The target is a putative toluene tolerance protein from Neptunomonas.

Target sequence: MQRFFLTFLLGMSLAFQPLTAQATWQEASVQVRQTIEDMIVVIDEHRAQEPVDLQSVTQDIETIVDRDVDFGYISKWVMGKYYRQASDVQRNKFAVVFKQTLIRTYAKSLLEFDVDTYDLVKANSVSPVDSKQIVSVNVVSKAGVGYTLVNYMVKSDGHWKLVNVMLNGINLRITFQNQFYEMMQRSRYDVGRVVDSWEAKIDDKQTKS

Starting minibinder sequence: DDSFAELFLSMDPDEAKEFSEGYIKMKGLDKMSKEEAEEWFKKKIDSGELSPNELKMIKSIAKYYQSIRK

Here is the predicted structure of the unmutated complex.
């Protein structure tokens, strides 16, 4: 009896190791769910305040996205073909400015959305690479407004992070890459000027398109 | 939409290579003749069903396939 129990335990250990490939969408989906739940909690707490402190909600949103979003990865692809000519200091500064500008621009919209329900949907196709998954989310507000978020997830160093989102069919990384390229042309290809002025261009660009 | 095209376009060259190899294997293109695989790519590209980004991805994978096949 005890010898069969030891054989059973050893077999369970071996089976555990090769299953990461089968479970990787599930791992990515757990991370996406955790990010959504943490965001809902933060937003609900701030919405209940009177008055709402936008600086405080922005800081709490930043804590979540610093954990769960790879702004180094995203900002590299927003810079695109101009990434290589940027210094490491400029690259790192842009990753921070991109994050802070994005949070500041959309914090109000997050406060107003007031999530009612959401559900996660697996991608229709199988990922060719286990460390890269797509987790789609259908989210509905209490006012009945719905959004589809297609979350592009990459696992690096044991952690799943968001590297892009498509919001109702609009690819946000490509949208911001187009903005970066236009600003590069206007600055006569001065990366430092684009990074320093990034915040001022986002609201004008999105409203005029 | 379950398109990996947007993710593929964000990959560095080593990531894109790994993805392309996985895609080729998953679609069985490494088990076809070169002529059959090239026809598979042509049919996919000419289908009219790919988004602009999916088309860029498939064309890039097709070019990678040609670089590794004799």
């Amino acid at each position: 009896m005890q010898r069969f129990f030891l054989t059973f335990l050893l077999g369970m250990s071996l089976a555990f190791q090769p299953l990461t490939a089968q479970a990787t969408w599930q791992e990515a989906s757990v991370q996406v769910r955790q990010t959504i739940e943490d965001m809902i909690v933060v937003i609900d707490e701030h919405r209940a305040q009177e008055p709402v402190d936008l600086q405080s909600v922005t800081q709490d949103i930043e804590t979540i996205v610093d954990r769960d979003v790879d702004f180094g990865y995203i900002s590299k692809w927003v810079m695109g073909k101009y990434y290589r000519q940027a210094s490491d200091v400029q690259r790192n500064k842009f990753a921070v400015v991109f994050k802070q500008t994005l949070i500041r621009t959309y914090a109000k919209s997050l406060l107003e959305f007031d999530v009612d329900t959401y559900d996660l949907v697996k991608a229709n196709s199988v990922s060719p690479v286990d460390s890269k998954q797509i987790v789609s989310v259908n989210v509905v507000s209490k006012a009945g407004v719905g959004y589809t978020l297609v979350n592009y997830m990459v696992k690096s160093d044991g952690h799943w992070k968001l590297v892009n989102v498509m919001l109702n069919g609009i690819n946000l990384r490509i949208t911001f890459q187009n903005q970066f390229y236009e600003m590069m042309q206007r600055s006569r290809y001065d990366v430092g000027r684009v990074v320093d002025s990034w915040e001022a261009k986002i609201d004008d660009k999105q409203t005029k398109s | 939409d379950d398109s990996f095209a947007e993710l593929f376009l964000s990959m560095d060259p080593d990531e894109a290579k790994e993805f392309s190899e996985g895609y080729i294997k998953m679609k069985g293109l490494d088990k076809m003749s070169k002529e059959e695989a090239e026809e598979w790519f042509k049919k996919k590209i000419d289908s009219g069903e790919l988004s602009p980004n999916e088309l860029k991805m498939i064309k890039s994978i097709a070019k990678y396939y040609q670089s590794i096949r004799k």

All structures and binding outcomes described here are computed predictions, and none has been tested by experiment.

The first mutant, F4D, replaces a phenylalanine in binder helix 1 that rests against target S127 and I134. It is predicted to bind worse than the starting design, which remains the baseline. The mutant cannot be placed reliably on the target, so its contacts are unknown, but a short, charged side chain is probably a poor partner for nonpolar I134.

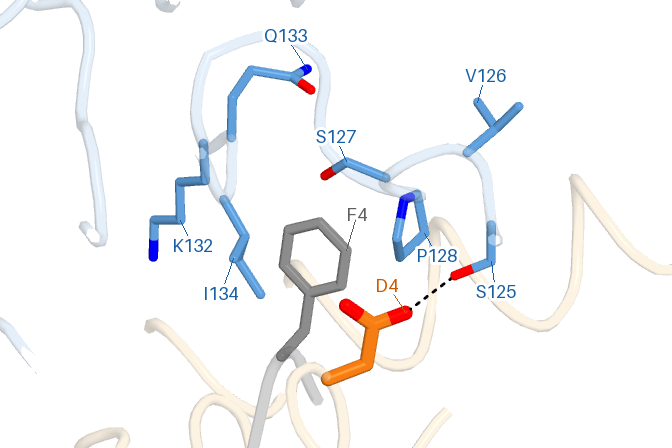
F4D beside target S125 to P128 and K132 to I134, with the old side chain in gray, the new one in orange and target residues in blue. The close-ups each come from a single predicted structure, whose polar contacts are dashed; the text follows the consensus of the predictions, so the two can differ.

S3Y changes the neighboring serine, which only grazes target I134 and Y152. This mutant outperforms the baseline in silico and takes its place. The tyrosine lies against target I134, V150, Y152 and M166, and likely helps by covering a hydrophobic strand surface that serine leaves open. Binder E6 also trades its contact with M166 for a salt bridge to target R173.

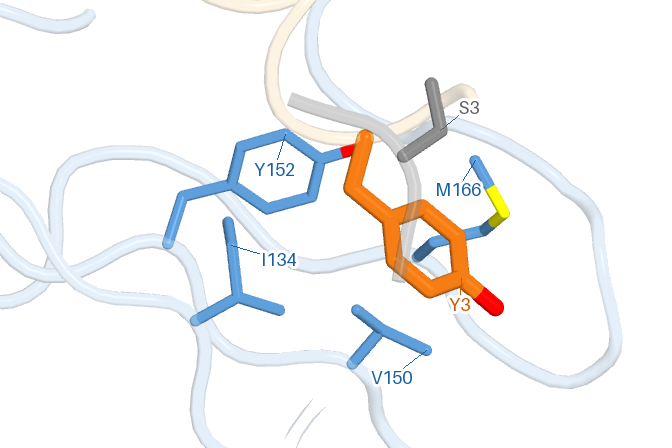
S3Y with target I134, V150, Y152 and M166.

In binder helix 2, F19N removes a ring that sits on the target loop residues P128 and V129. Binding is predicted to be much weaker. The asparagine reaches only V129, and its small polar amide seems ill suited to a patch made of proline and valine.

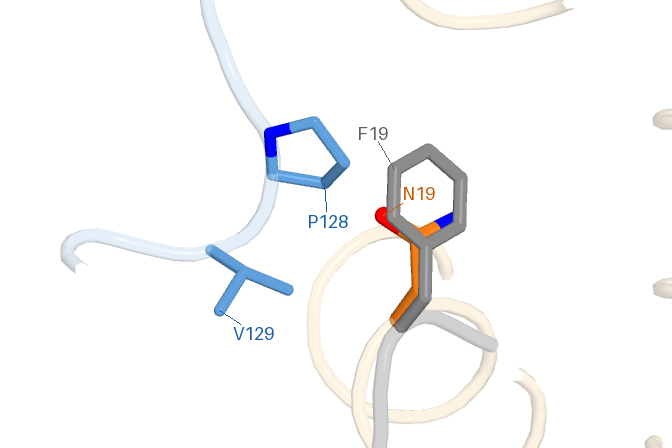
F19N with target P128 and V129.

F4Y+E18S alters both helices. In the baseline, binder F4 touches target S125, S127, P128, Q133 and I134, while binder E18 leans on target V129. The double mutant is expected to be a stronger binder and becomes the baseline. Y4 keeps most of the ring's contacts, exchanges P128 for V126 and forms a hydrogen bond to the I134 backbone, whereas S18 hardly reaches V129. Either the new bond or the removal of a charge beside valine could contribute, and this mutant alone cannot separate them.

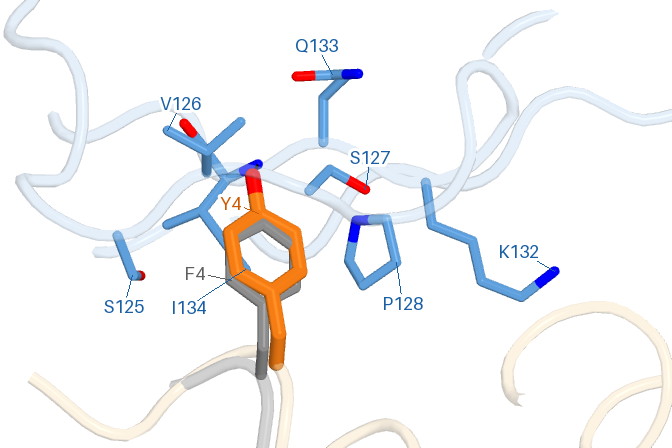
F4Y with target S125 to P128 and K132 to I134.

Y3E puts an acidic side chain where the binder's tyrosine covers target A123, I134, V150, Y152 and M166. The substitution is expected to hurt badly. E3 still touches A123 and makes backbone-mediated hydrogen bonds with target N124 and Y152, but these apparently cannot make up for uncovering I134, V150 and M166.

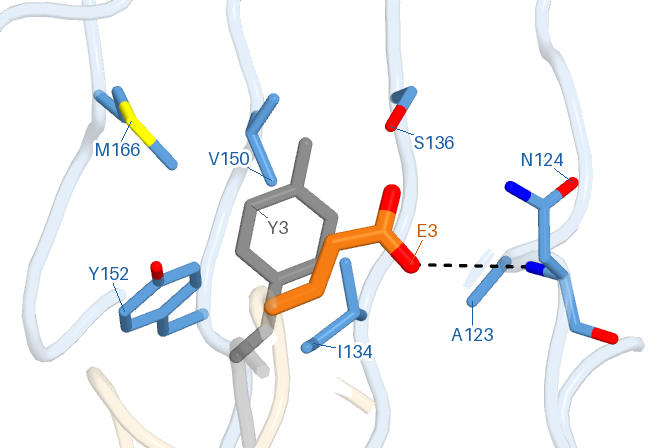
Y3E among target residues including A123, N124, I134, V150, Y152 and M166.

L7W enlarges a residue of binder helix 1 that contacts target K132 and Y152. The mutant is predicted to bind more tightly and is carried forward as the baseline. Tryptophan retains both contacts, adds target W77, I134, V154 and V163, and hydrogen-bonds to target Y73. The indole probably fills a largely hydrophobic space between the target's helix and strands that leucine cannot span.

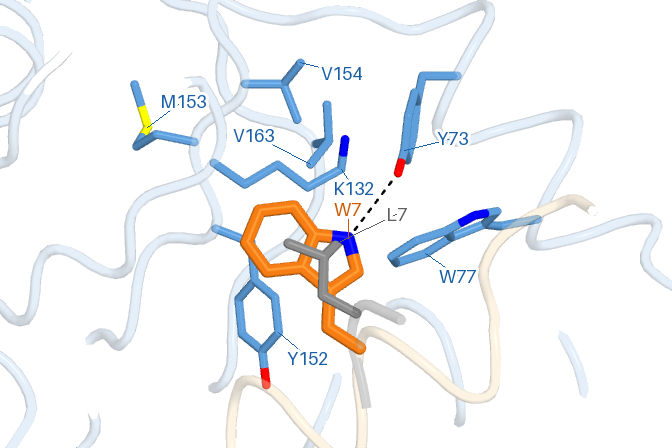
L7W with target Y73, W77, K132, Y152 to V154 and V163.

At the binder's N terminus, D1M replaces an aspartate that hydrogen-bonds to target S125 and the backbone of N124. Predicted binding is essentially unchanged, and the baseline keeps D1. The methionine finds no lasting partner, which suggests that these terminal hydrogen bonds contribute little.

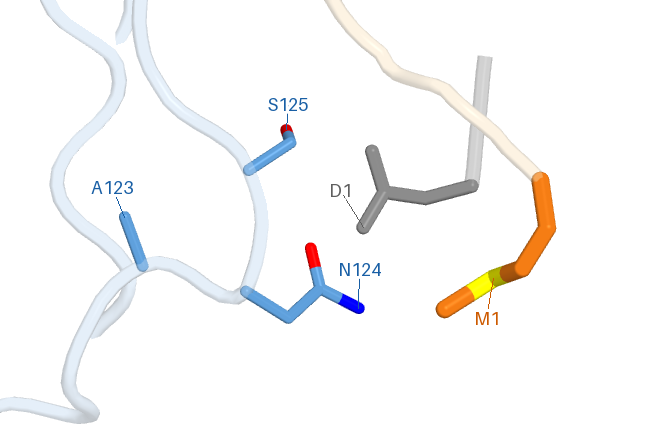
D1M with target A123, N124 and S125.

Y3H substitutes a smaller ring for the binder tyrosine lying on target A123, I134, V150 and M166. The mutant performs on a par with the baseline in silico and is not adopted. Histidine holds on to V150 and M166 only, so a ring over that part of the patch may be sufficient.

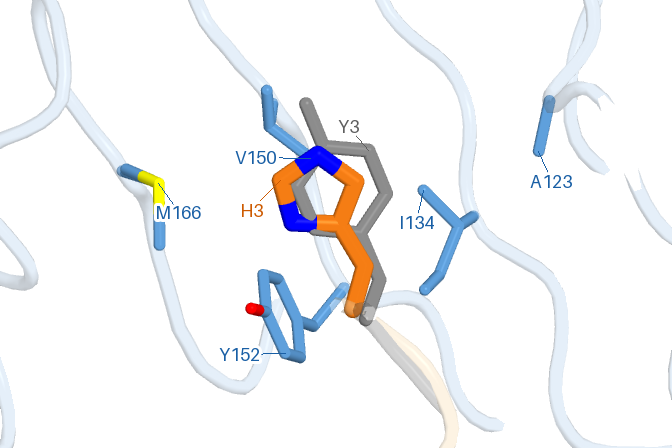
Y3H with target A123, I134, V150, Y152 and M166.

F19I exchanges the binder ring on target P128 and V129 for a branched aliphatic side chain. The result is expected to be a weaker binder. Isoleucine touches both residues and also target K132, so its contacts do not readily explain the loss. A flat ring may fit the proline better, and binder E6 also loses hydrogen bonds to target Y152 and N171.

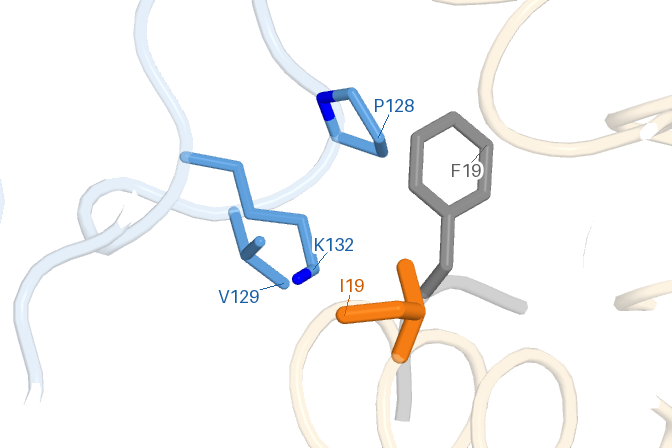
F19I with target P128, V129 and K132.

F19S places a small polar residue at the same site, where phenylalanine covers target P128 and V129. It underperforms the baseline in silico by a wide margin. Serine only brushes target V129 and K132, and binder M26 loses touch with target V126. As with asparagine, the likely cost is the loss of nonpolar cover over P128.

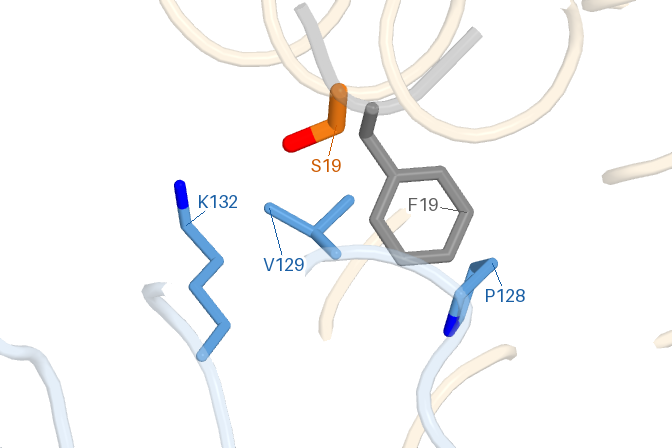
F19S with target P128, V129 and K132.

Y4L+F19L turns two binder rings into leucines. Y4 lies along target S125 to S127, Q133 and I134 and bonds to the I134 backbone, while F19 rests on target P128 and V129. The pair is predicted to bind worse. L19 keeps the same partners, but L4 gives up those of tyrosine and meets only P128. The contacts point to position 4, although F19I shows that position 19 could share the cost.

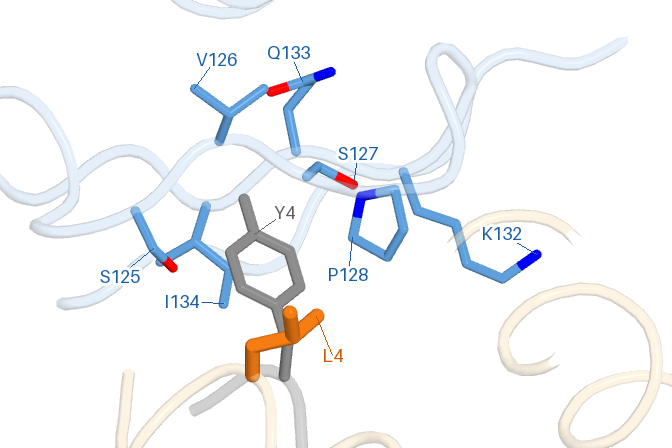
Y4L with target S125 to P128 and K132 to I134.

Y3W brings a larger ring to the binder position that covers target A123, I134, V150 and M166. It is expected neither to help nor to hurt appreciably, so Y3 stays. Tryptophan preserves these contacts and adds target S136, while binder E6 loses its salt bridge to target R173. Together with Y3H, this suggests that the patch favors a ring but is tolerant of its size.

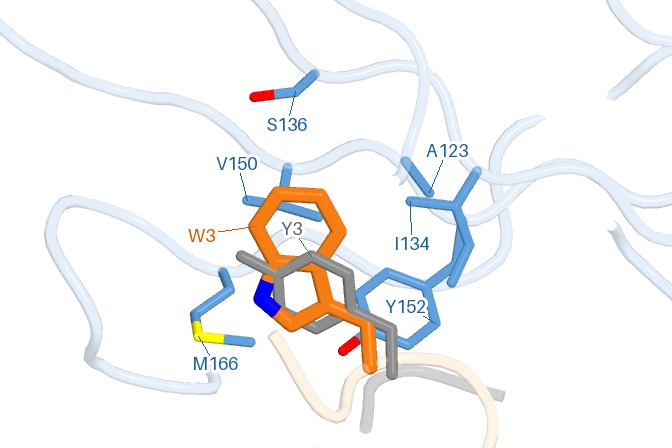
Y3W with target A123, I134, S136, V150, Y152 and M166.

Y4F removes the hydroxyl from binder Y4, which hydrogen-bonds to the backbone of target I134. The mutant is predicted to bind about as well as the baseline, which is retained. Phenylalanine loses the bond but still meets target S125 to S127, Q133 and I134. The ring therefore seems to matter more than the hydroxyl. The earlier gain from F4Y+E18S may owe more to E18S, though that substitution is not tested alone.

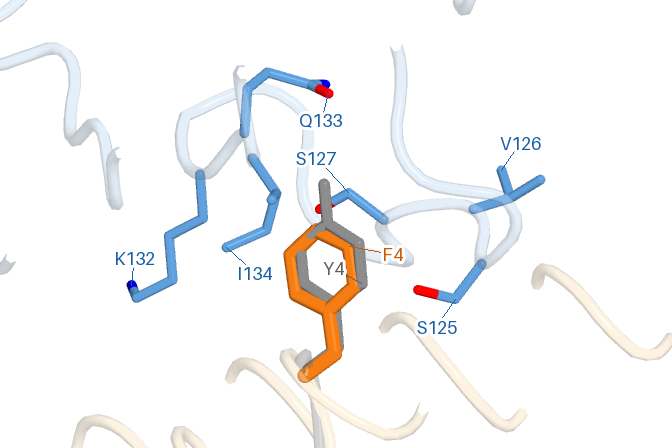
Y4F with target S125 to S127 and K132 to I134.

W7I+M26I replaces the binder tryptophan that engages target Y73, W77, K132, I134, Y152, V154 and V163, along with the binder methionine on target V126 and P128. This mutant is predicted to bind far more weakly. I7 touches only target Y152 and M166, I26 keeps only P128, and the binder shifts, with its Y3 leaving target A123 and I134. Loss of the indole is a plausible main cause, but the effect of M26I cannot be separated from it.

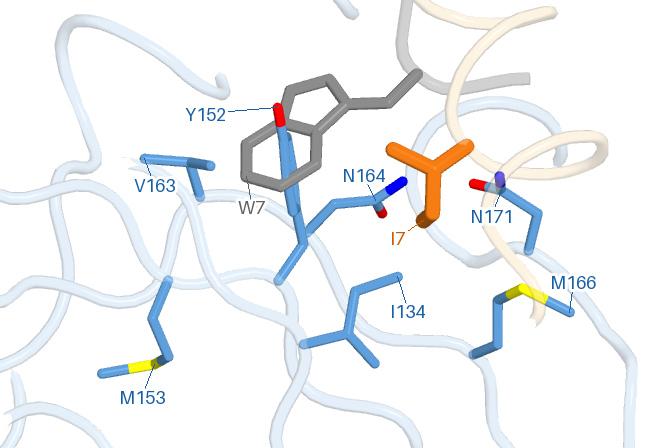
W7I among target residues including I134, Y152, V163 and M166.

Y4I swaps the binder ring that spans target S125 to S127, Q133 and I134 for isoleucine. The mutant is expected to be a much weaker binder. I4 contacts only S127 and I134 and makes no backbone hydrogen bond. Since phenylalanine does well without that bond, the likelier problem is that a branched side chain cannot match the reach and flat face of a ring.

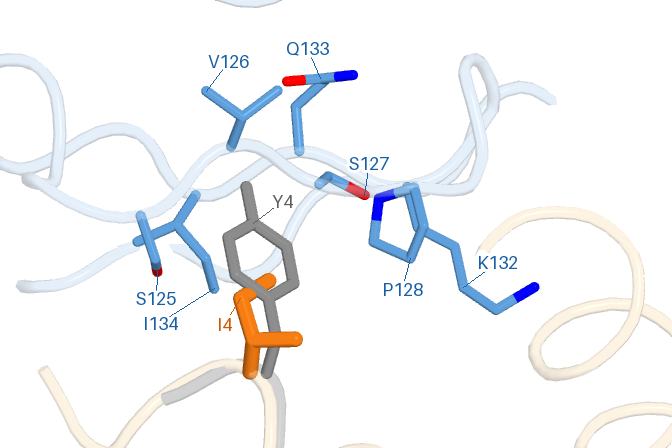
Y4I with target S125 to P128 and K132 to I134.

The best design in the series carries S3Y+F4Y+L7W+E18S. It is predicted to bind far better than the starting design, and its interface is modelled with confidence.

Final sequence: DDYYAEWFLSMDPDEAKSFSEGYIKMKGLDKMSKEEAEEWFKKKIDSGELSPNELKMIKSIAKYYQSIRK

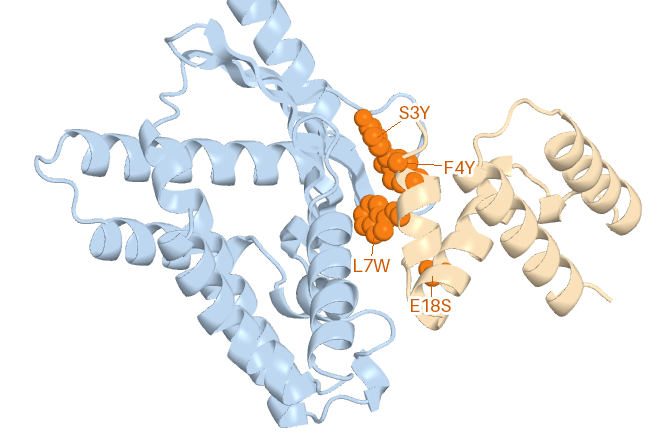
The final complex, with the target in pale blue, the binder in pale orange and the side chains that differ from the start as orange spheres.

Against this target, the predictions favor an interface carried by aromatic side chains at binder positions 3, 4, 7 and 19. Position 3 accepts tyrosine, histidine or tryptophan over target V150 and M166. Position 4 suits tyrosine or phenylalanine, lying between the target's S125 to S127 loop and I134. Position 7 does best with tryptophan, which reaches from target Y73 and W77 to the strands, and position 19 with phenylalanine on target P128 and V129.

Around this core, binder Y23 and M26 add cover over target P128, and binder E6, D12 and E15 form salt bridges with target R173, K76 and K132, respectively, although none of these is tested individually. Serine may be preferable to glutamate at binder position 18, and the hydrogen bonds at position 1 appear dispensable. The predictions argue against acidic residues at positions 3 and 4, small polar residues at 3 and 19, and aliphatic replacements for the rings at 4, 19 and probably 7.